Engineer: An arginine sits on a strand of the target, amid a site of helices and loops. That target is a Knr4/Smi1-like domain-containing protein from Erysipelotrichaceae, possibly just one domain of it.

Its sequence is: MLNELKEIEMLYMQGQKRYDEVELHPKIMQFYLKEAPVSDIEYQDVKDLMGFAFPKDLEEFYTYKNGSSSLEVVVTSKDRRYRILPLAAIIELKMYFQNKEEKNVSGKGYANIEQPNWIAFGASEDGSFLLLDTTTNDILEYQFGEQVTVEKIADNLTQLFVQTIPKLKELL

The starting 76-residue minibinder is: SAEEKVKKRLEKVIKKDPNEDVRELAQKILDKLNKGEITLKEALAMLPENFRNFYGLSAMGINLMFFVRDLLIASQ

Co-folded model of the target and the binder:
């Protein structure tokens, strides 16, 4: 998993044609590089609160960095770009989506997003989420719209990084 | 300009975000920016910093918050 992520990081650092854009600005890259890993205490709090542990490669990512909030390290085959969320955001989204008294989550915006086995861990500019299915460890893409679509897009985070590398080579 | 890019993102959120609370927050921020009542730093502070607000959470809203933060970092 880390080899693929290191290649993605290198592609961003070498992406000269987008240098003046925020995503490729040297200060943004330095901020991303300084993001700390999740501590063992913080990760144990997630396990206790959420009732599950991440699959090995997702856990390996958070042991490396608490999200990728300044770098879109996932680009799907449909060219959708995702930031991986810090653990605090994952917890807040789960609590928000599971709030049965919150009428505007499932009925007005994100239909059926409150599934007990779904964890939103990535967010795109266009309003899609990356989800973990805690029963299968599948990675799903939740796309809102006239009809919500949910599609399995990978077996694990490593596969998303493998898919991202050729996409970034085209973009950068 | 960074402010112009943020305003364009806010307009997309107002038009497309499925969550009415997120659309209302985005409209409030856009109005204050247009009137010169807040800076980009103040706009970022109005976005959910720690995601404890049950009314402002969406994929678009979270992505917008990180985008504004990134623009502020780049402008320093």
């Amino acid at each position: 998993m880390l080899n693929e992520l290191k290649e993605i990081e290198m592609l961003y650092m070498q992406g000269q044609k987008r240098y003046d854009e925020v995503e490729l600005h040297p200060k943004i890259m330095q901020f991303y590089l300084k993001e700390a890993p999740v501590s063992d205490i913080e990760y144990q709090d997630v396990k206790d609160l959420m009732g599950f542990a991440f699959p090995k490669d997702l856990e390996e990512f958070y042991t490396y960095k608490n999200g990728s909030s300044s770098l879109e390290v996932v680009v799907t085959s449909k060219d959708r770009r995702y930031r991986i969320l810090p653990l605090a955001a994952i917890i807040e989204l789960k609590m928000y989506f599971q709030n049965k008294e919150e009428k505007n989550v499932s009925g007005k915006g994100y239909a059926n997003i409150e599934q007990p086995n779904w964890i939103a861990f990535g967010a795109s500019e266009d309003g899609s989420f990356l989800l973990l299915d805690t029963t299968t460890n599948d990675i799903l893409e939740y796309q809102f719209g006239e009809q919500v679509t949910v599609e399995k897009i990978a077996d694990n985070l490593t596969q998303l990084f493998v898919q991202t590398i050729p996409k970034l080579k085209e973009l950068l | 300009s960074a402010e112009e890019k943020v305003k364009k993102r806010l307009e997309k959120v107002i038009k497309k975000d499925p969550n009415e609370d997120v659309r209302e927050l985005a409209q409030k921020i856009l109005d204050k920016l247009n009137k010169g009542e807040i800076t980009l730093k103040e706009a970022l502070a109005m976005l959910p910093e720690n995601f404890r607000n049950f009314y402002g959470l969406s994929a678009m809203g979270i992505n917008l918050m990180f985008f504004v933060r990134d623009l502020l970092i780049a402008s320093q």

Analyst: That is target Arg83, facing the binder's fourth helix. All structures and binding effects here are computed, not measured.

Engineer: Say we engineer p.Phe54Glu into the binder. Gain, loss, or no real change in binding?

Analyst: A predicted gain, so this becomes the parent, our best design so far. Loop residue Phe54 lies against target Tyr96 and hydrogen-bonds to it through the backbone. Glutamate keeps no steady contact, which leaves the gain unexplained.

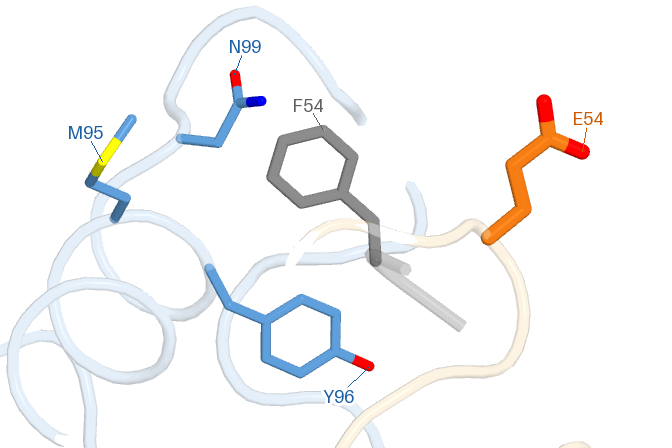
Binder p.Phe54Glu near target Met95, Tyr96 and Asn99, with the old side chain gray, the new orange and target residues blue. Only one of the repeated predictions is pictured each time, with dashes for its possible hydrogen bonds; some don't hold up in repeat predictions, and the text doesn't count them.

Engineer: Will the target be bound less tightly after p.Lys5Glu, p.Phe51Leu and p.Arg52Leu?

Analyst: Yes, far less tightly in the prediction, so the parent stays. Its Lys5 meets target Val22, while in helix 3, Phe51 covers target Ala89 and Glu92 and the Arg52 backbone bonds to Glu92. The variant has no reliable placement, and no single substitution can be blamed.

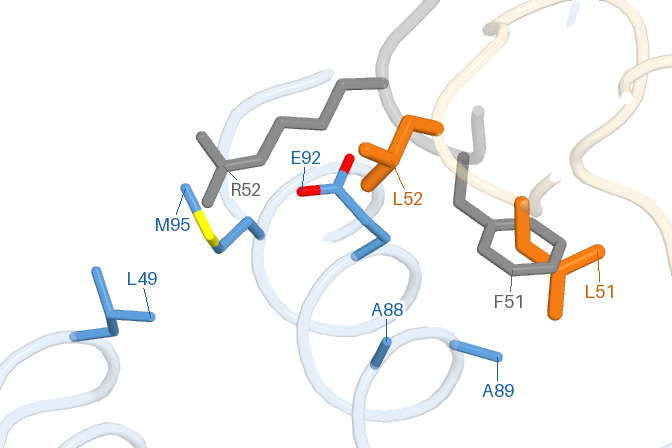
Binder p.Phe51Leu and p.Arg52Leu near target Ala88, Ala89, Glu92 and Met95.

Engineer: Do p.Ser58Lys, p.Asp70Asn and p.Ile73Phe together help or hurt?

Analyst: They hurt badly in the model, leaving no trustworthy pose, and are dropped. The parent's Ser58 touches target Tyr110, Asp70 forms a salt bridge with target Arg83, and Ile73 nestles against target Lys27, Ile28 and Phe31. Lost charge pairing or added bulk could be responsible.

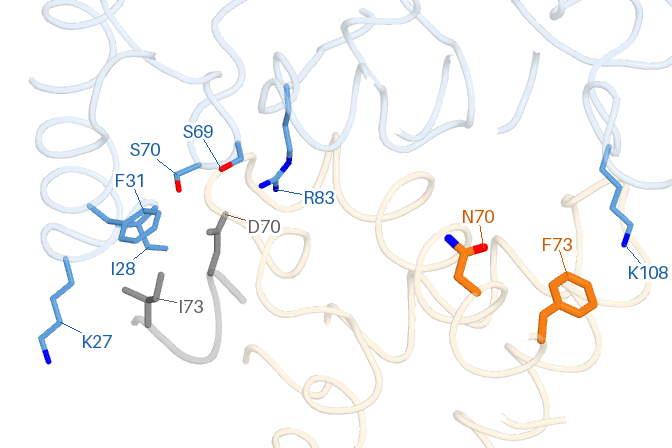
Binder p.Asp70Asn and p.Ile73Phe, overlaid on the parent's pose, near target Lys27, Ile28, Phe31 and Arg83.

Engineer: Say we introduce p.Lys8Glu, p.Pro48Ala and p.Leu71Gln. Gain, loss, or no real change?

Analyst: No real change is predicted, and the parent stays. Binder position 8 has no steady contact either way, Ala48 grazes target Ile28 and Tyr32, and Gln71 gives up leucine's contact with target Val22. The pose shifts, apparently at little cost.

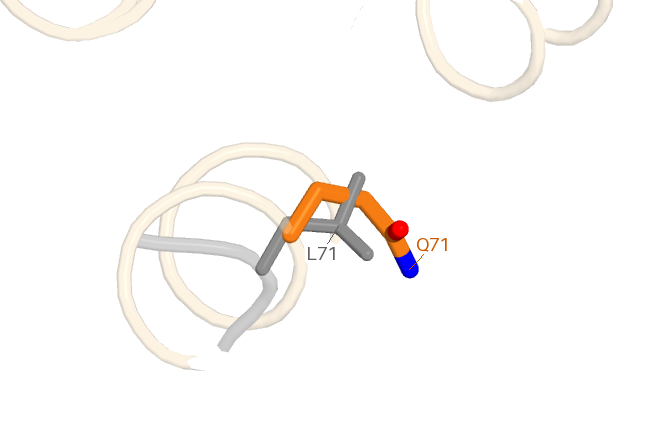
Binder p.Leu71Gln, with the parent overlaid on the new pose and no target residue close enough to draw.

Engineer: Is the target held less tightly after p.Lys16Asn?

Analyst: No, about equally tightly by prediction, so we keep the parent. Lys16, in helix 1, only brushes target Phe144, and asparagine makes no lasting contact. There seems little to lose here.

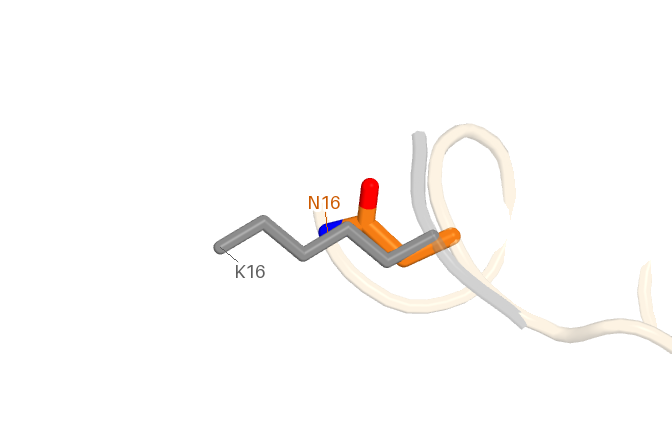
Binder p.Lys16Asn, with no target residue close enough to draw.

Engineer: Does p.Phe66His help or hurt?

Analyst: It is predicted to hurt greatly and is discarded. Phe66, in helix 4, rests on target Ser69, Arg83 and Pro86, whereas the histidine variant finds no convincing pose. A smaller, more polar ring probably suits the proline and the arginine's long side chain less well.

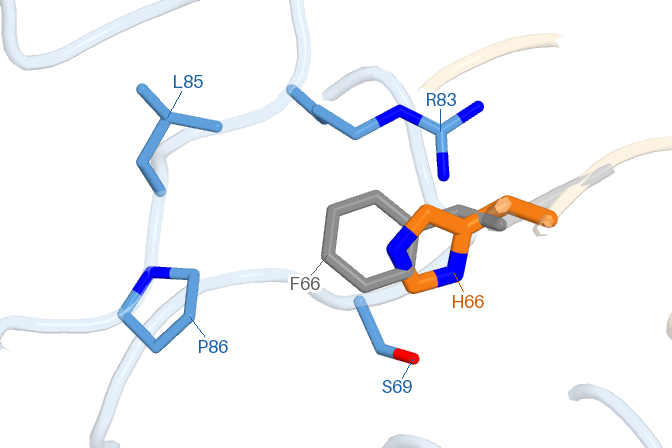
Binder p.Phe66His near target Ser69, Arg83, Leu85 and Pro86.

Engineer: Say we combine p.Lys16Asn, p.Gly61Ala and p.Asn63His. Gain, loss, or no real change?

Analyst: A computed gain, and all three enter the parent. In helix 4, Asn63 hydrogen-bonds to the backbone of target Ala123. Histidine bonds to target Glu72 instead and reaches Arg83, while still touching Ser124 and Glu125. Ala61 has no steady contact but may stabilize the helix. Asn16 alone changes little, but the credit cannot be assigned further.

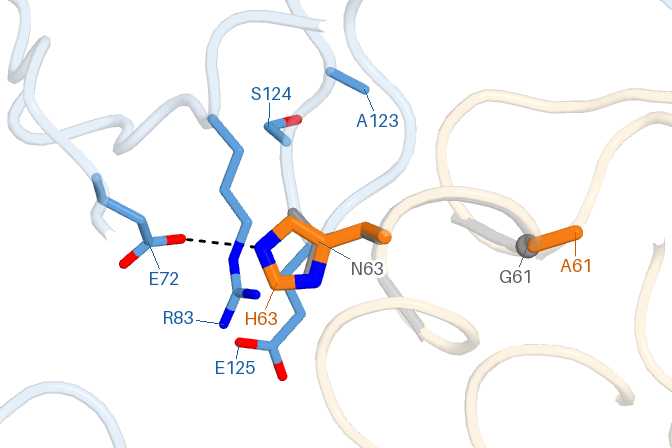
Binder p.Asn63His and p.Gly61Ala, with target Glu72, Arg83, Ala123, Ser124 and Glu125.

Engineer: Will binding be weaker after p.Ala59Glu?

Analyst: Yes, much weaker in the model, so alanine stays. Early in helix 4, it tucks against target Ala123, Gly127 and Phe129, its backbone bonding to Tyr110. With glutamate there is no dependable pose, presumably because this snug spot cannot house a long, charged side chain.

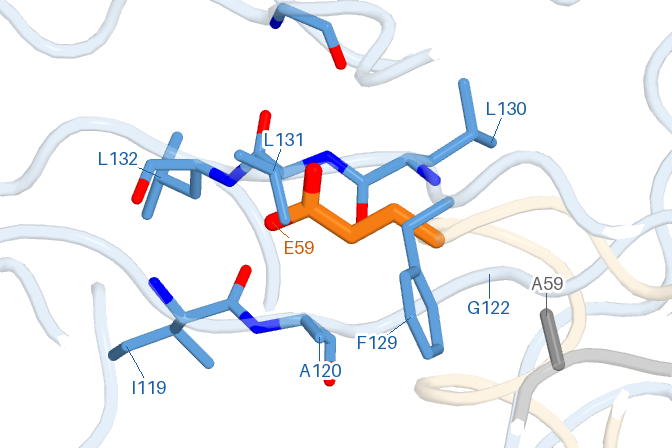
Binder p.Ala59Glu, overlaid on the parent's pose, near target Gly122, Phe129 and Leu131.

Engineer: Does p.Met60Asn help or hurt?

Analyst: It hurts predicted binding severely and is set aside. Methionine lies across the target loop at Asp126 and Gly127. Asparagine trades that for a hydrogen bond to the Gly127 backbone, and binder Lys12 loses its salt bridge with target Glu125. New polar contacts elsewhere apparently cannot compensate.

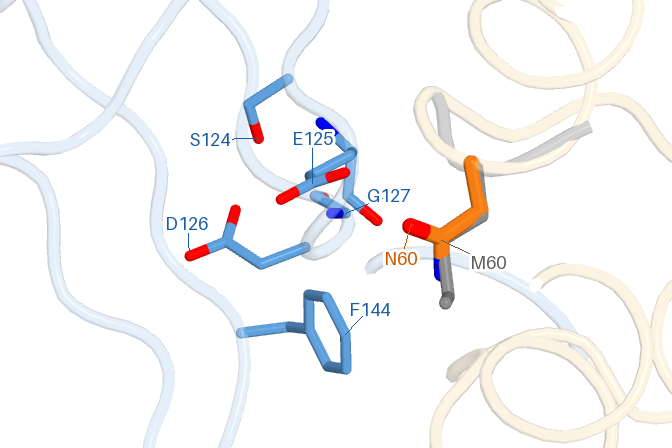
Binder p.Met60Asn near target Glu125, Asp126, Gly127 and Phe144.

Engineer: Say we make p.Phe66Leu. Gain, loss, or no real change?

Analyst: A large predicted loss, so phenylalanine remains. Leucine still meets target Ser69 and Arg83, adding a backbone hydrogen bond to the latter, but misses Pro86. Taken with histidine, this suggests the patch needs both the reach and the nonpolar face of the phenyl ring.

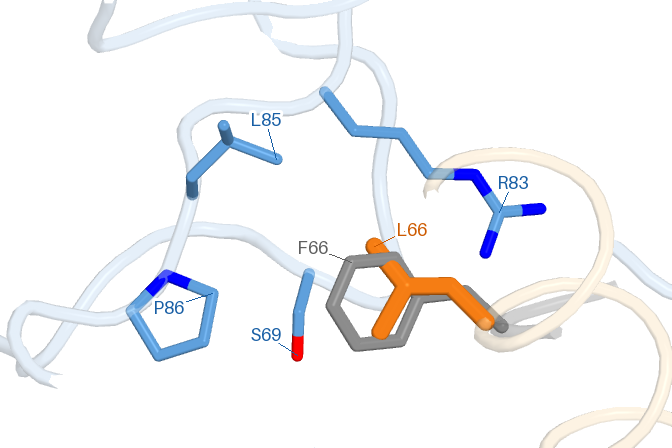
Binder p.Phe66Leu near target Ser69, Arg83, Leu85 and Pro86.

Engineer: Will the target be bound less tightly after p.Pro48Asp?

Analyst: No, more tightly by prediction, making this the new parent. Neither residue at this helix 3 position steadily touches the target. Binder Glu54 now settles against target Tyr96 and, despite the like charge, Glu92, while binder Phe51 leaves target Pro86 and Ala88. Any benefit is probably indirect.

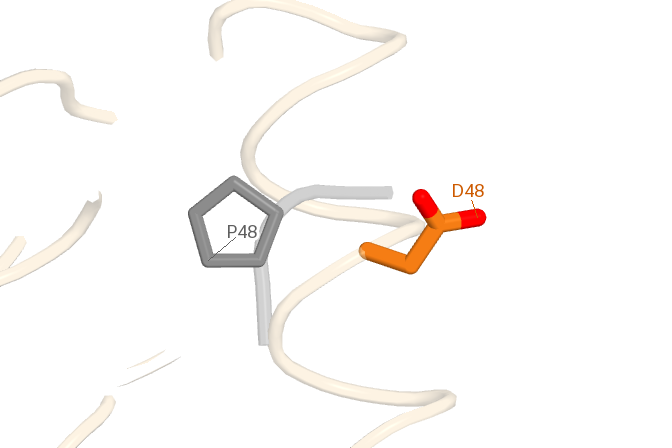
Binder p.Pro48Asp, with no target residue close enough to draw.

Engineer: Does p.Asp21Met help or hurt?

Analyst: Neither, in the model, and the parent stands. Methionine forfeits the salt bridge from helix 2 to target Lys108, and binder Ala59 loses its backbone bond to target Tyr110. Both look dispensable in this setting.

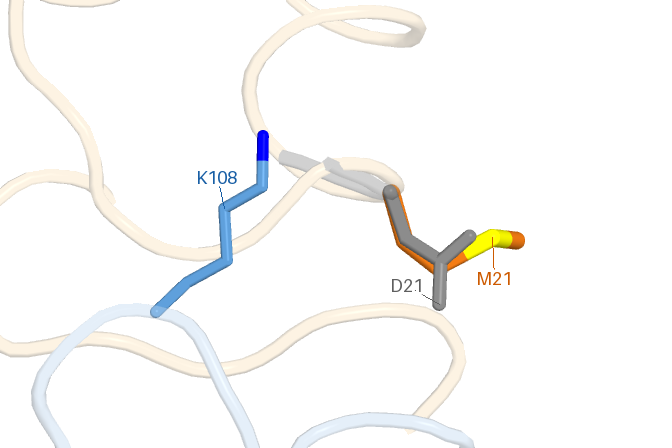
Binder p.Asp21Met near target Lys108.

Engineer: Say we engineer in p.Asn16Leu, p.Glu54Asn and p.Leu57Val. Gain, loss, or no real change?

Analyst: A predicted loss, so none is kept. Binder position 16 still skims target Phe144, and Asn54 replaces a like-charge approach to target Glu92 with a hydrogen bond. In the same loop, Leu57 spans target Glu92, Leu93 and Tyr96, but valine reaches only Tyr96. That shrinkage is a plausible cause, though not an isolated one.

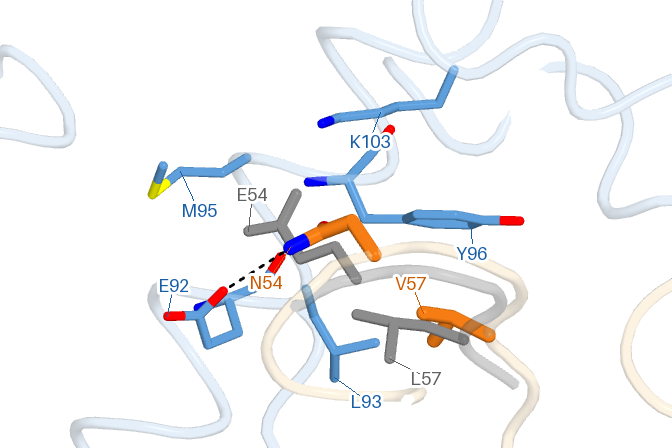
Binder p.Glu54Asn and p.Leu57Val near target Glu92, Leu93 and Tyr96.

Engineer: Is the hold on the target looser after p.Arg52Lys?

Analyst: No, the computed hold is about the same, and arginine stays. Both residues are positive, and both only graze target Glu92.

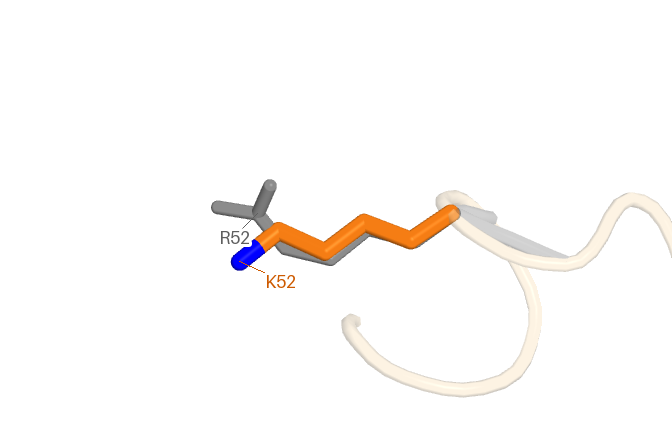
Binder p.Arg52Lys, with no target residue close enough to draw.

Engineer: Do p.Ile62Gly, p.Phe66Asp and p.Gln76Glu help or hurt?

Analyst: They hurt heavily in the prediction, giving no credible pose, and are rejected. The parent's Ile62 covers target Leu93, Phe66 covers its usual patch, and the Gln76 backbone bonds to target Lys27. Removing the ring fits the earlier losses, even with aspartate offered to target Arg83, but glycine could also weaken the helix.

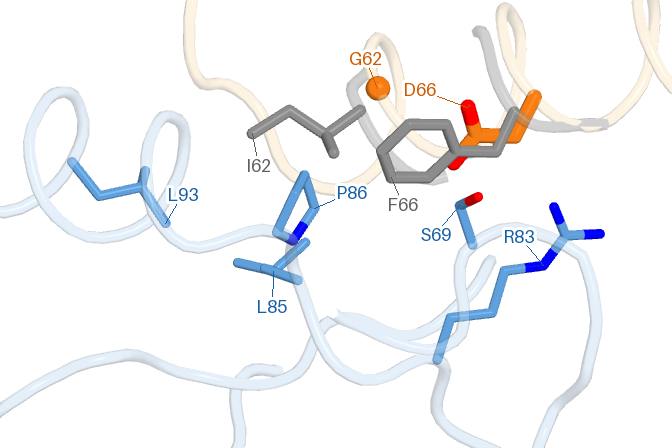
Binder p.Phe66Asp and p.Ile62Gly near target Ser69, Arg83, Pro86 and Leu93.

Engineer: Say we introduce p.Arg9Gln, p.His63Ala and p.Ile73Ala. Gain, loss, or no real change?

Analyst: A large modelled loss, so the parent holds. Gln9 loses arginine's salt bridge to target Glu125, as does nearby binder Lys12. Ala63 gives up the bond to target Glu72 and scarcely reaches Arg83 and Ser124. Ala73 keeps target Phe31 but loses Lys27 and Ile28. Any of these could contribute.

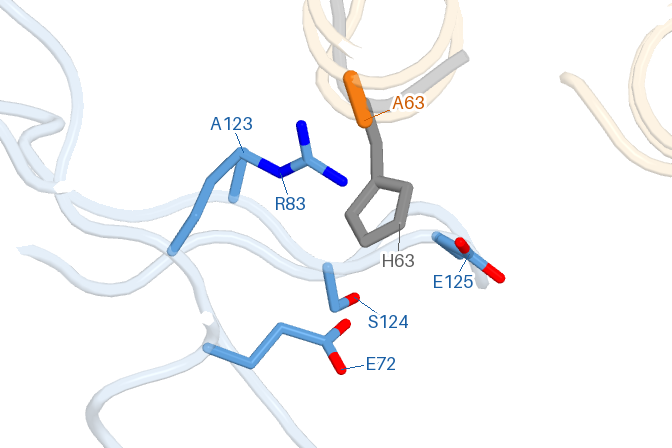
Binder p.His63Ala near target Glu72, Arg83, Ser124 and Glu125.

Engineer: Will the target be bound less tightly after p.Asp21Lys, p.His63Asn and p.Leu71Gln?

Analyst: No, about equally tightly by prediction, and the parent stays. Lys21 pairs with target Glu102 where aspartate pairs with Lys108, Asn63 recovers its bond to the target Ala123 backbone, and Gln71 leaves target Val22. Histidine therefore seems replaceable, at least in this company.

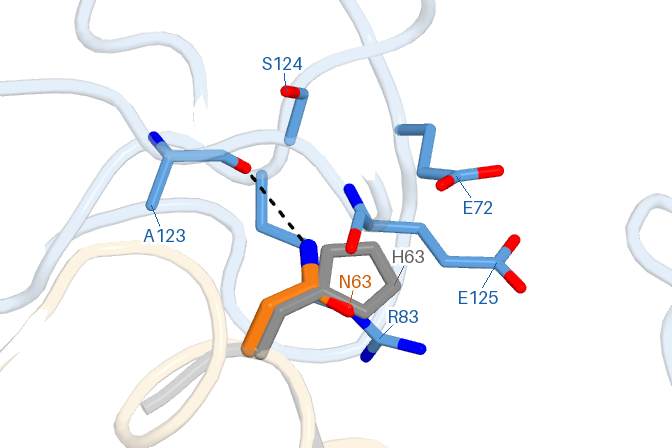
Binder p.His63Asn near target Glu72, Arg83, Ala123 and Glu125.

Engineer: Which design comes out best overall?

Analyst: The one carrying p.Lys16Asn, p.Pro48Asp, p.Phe54Glu, p.Gly61Ala and p.Asn63His. It has a confidently modelled interface and is predicted to bind far better than the start.

Its sequence is: SAEEKVKKRLEKVIKNDPNEDVRELAQKILDKLNKGEITLKEALAMLDENFRNEYGLSAMAIHLMFFVRDLLIASQ

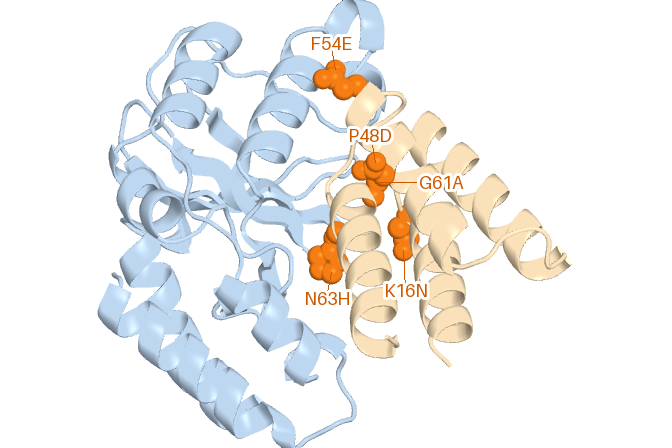
The final complex, with the target pale blue, the binder pale orange and side chains that differ from the start as orange spheres.

Engineer: So what does this target want from a binder?

Analyst: The predictions favor a closely fitted helix 4: phenylalanine at 66 against target Arg83 and Pro86, small alanine at 59 beside target Phe129, and methionine at 60 across the target's Asp126 loop. Binder position 63 accepts histidine or asparagine, both hydrogen bonders.

Combined substitutions give weaker support for nonpolar Phe51, Leu57, Ile62 and Ile73 on the binder, and for its salt bridges from Arg9 to target Glu125 and Asp70 to target Arg83. Acidic residues at binder positions 48 and 54 are favored for unclear reasons, while 16, 21 and 71 appear tolerant.

The changes to avoid, by prediction, are a bulky charge at 59, a short polar residue at 60, and a smaller or more polar one at 66, even when a new hydrogen bond comes with it.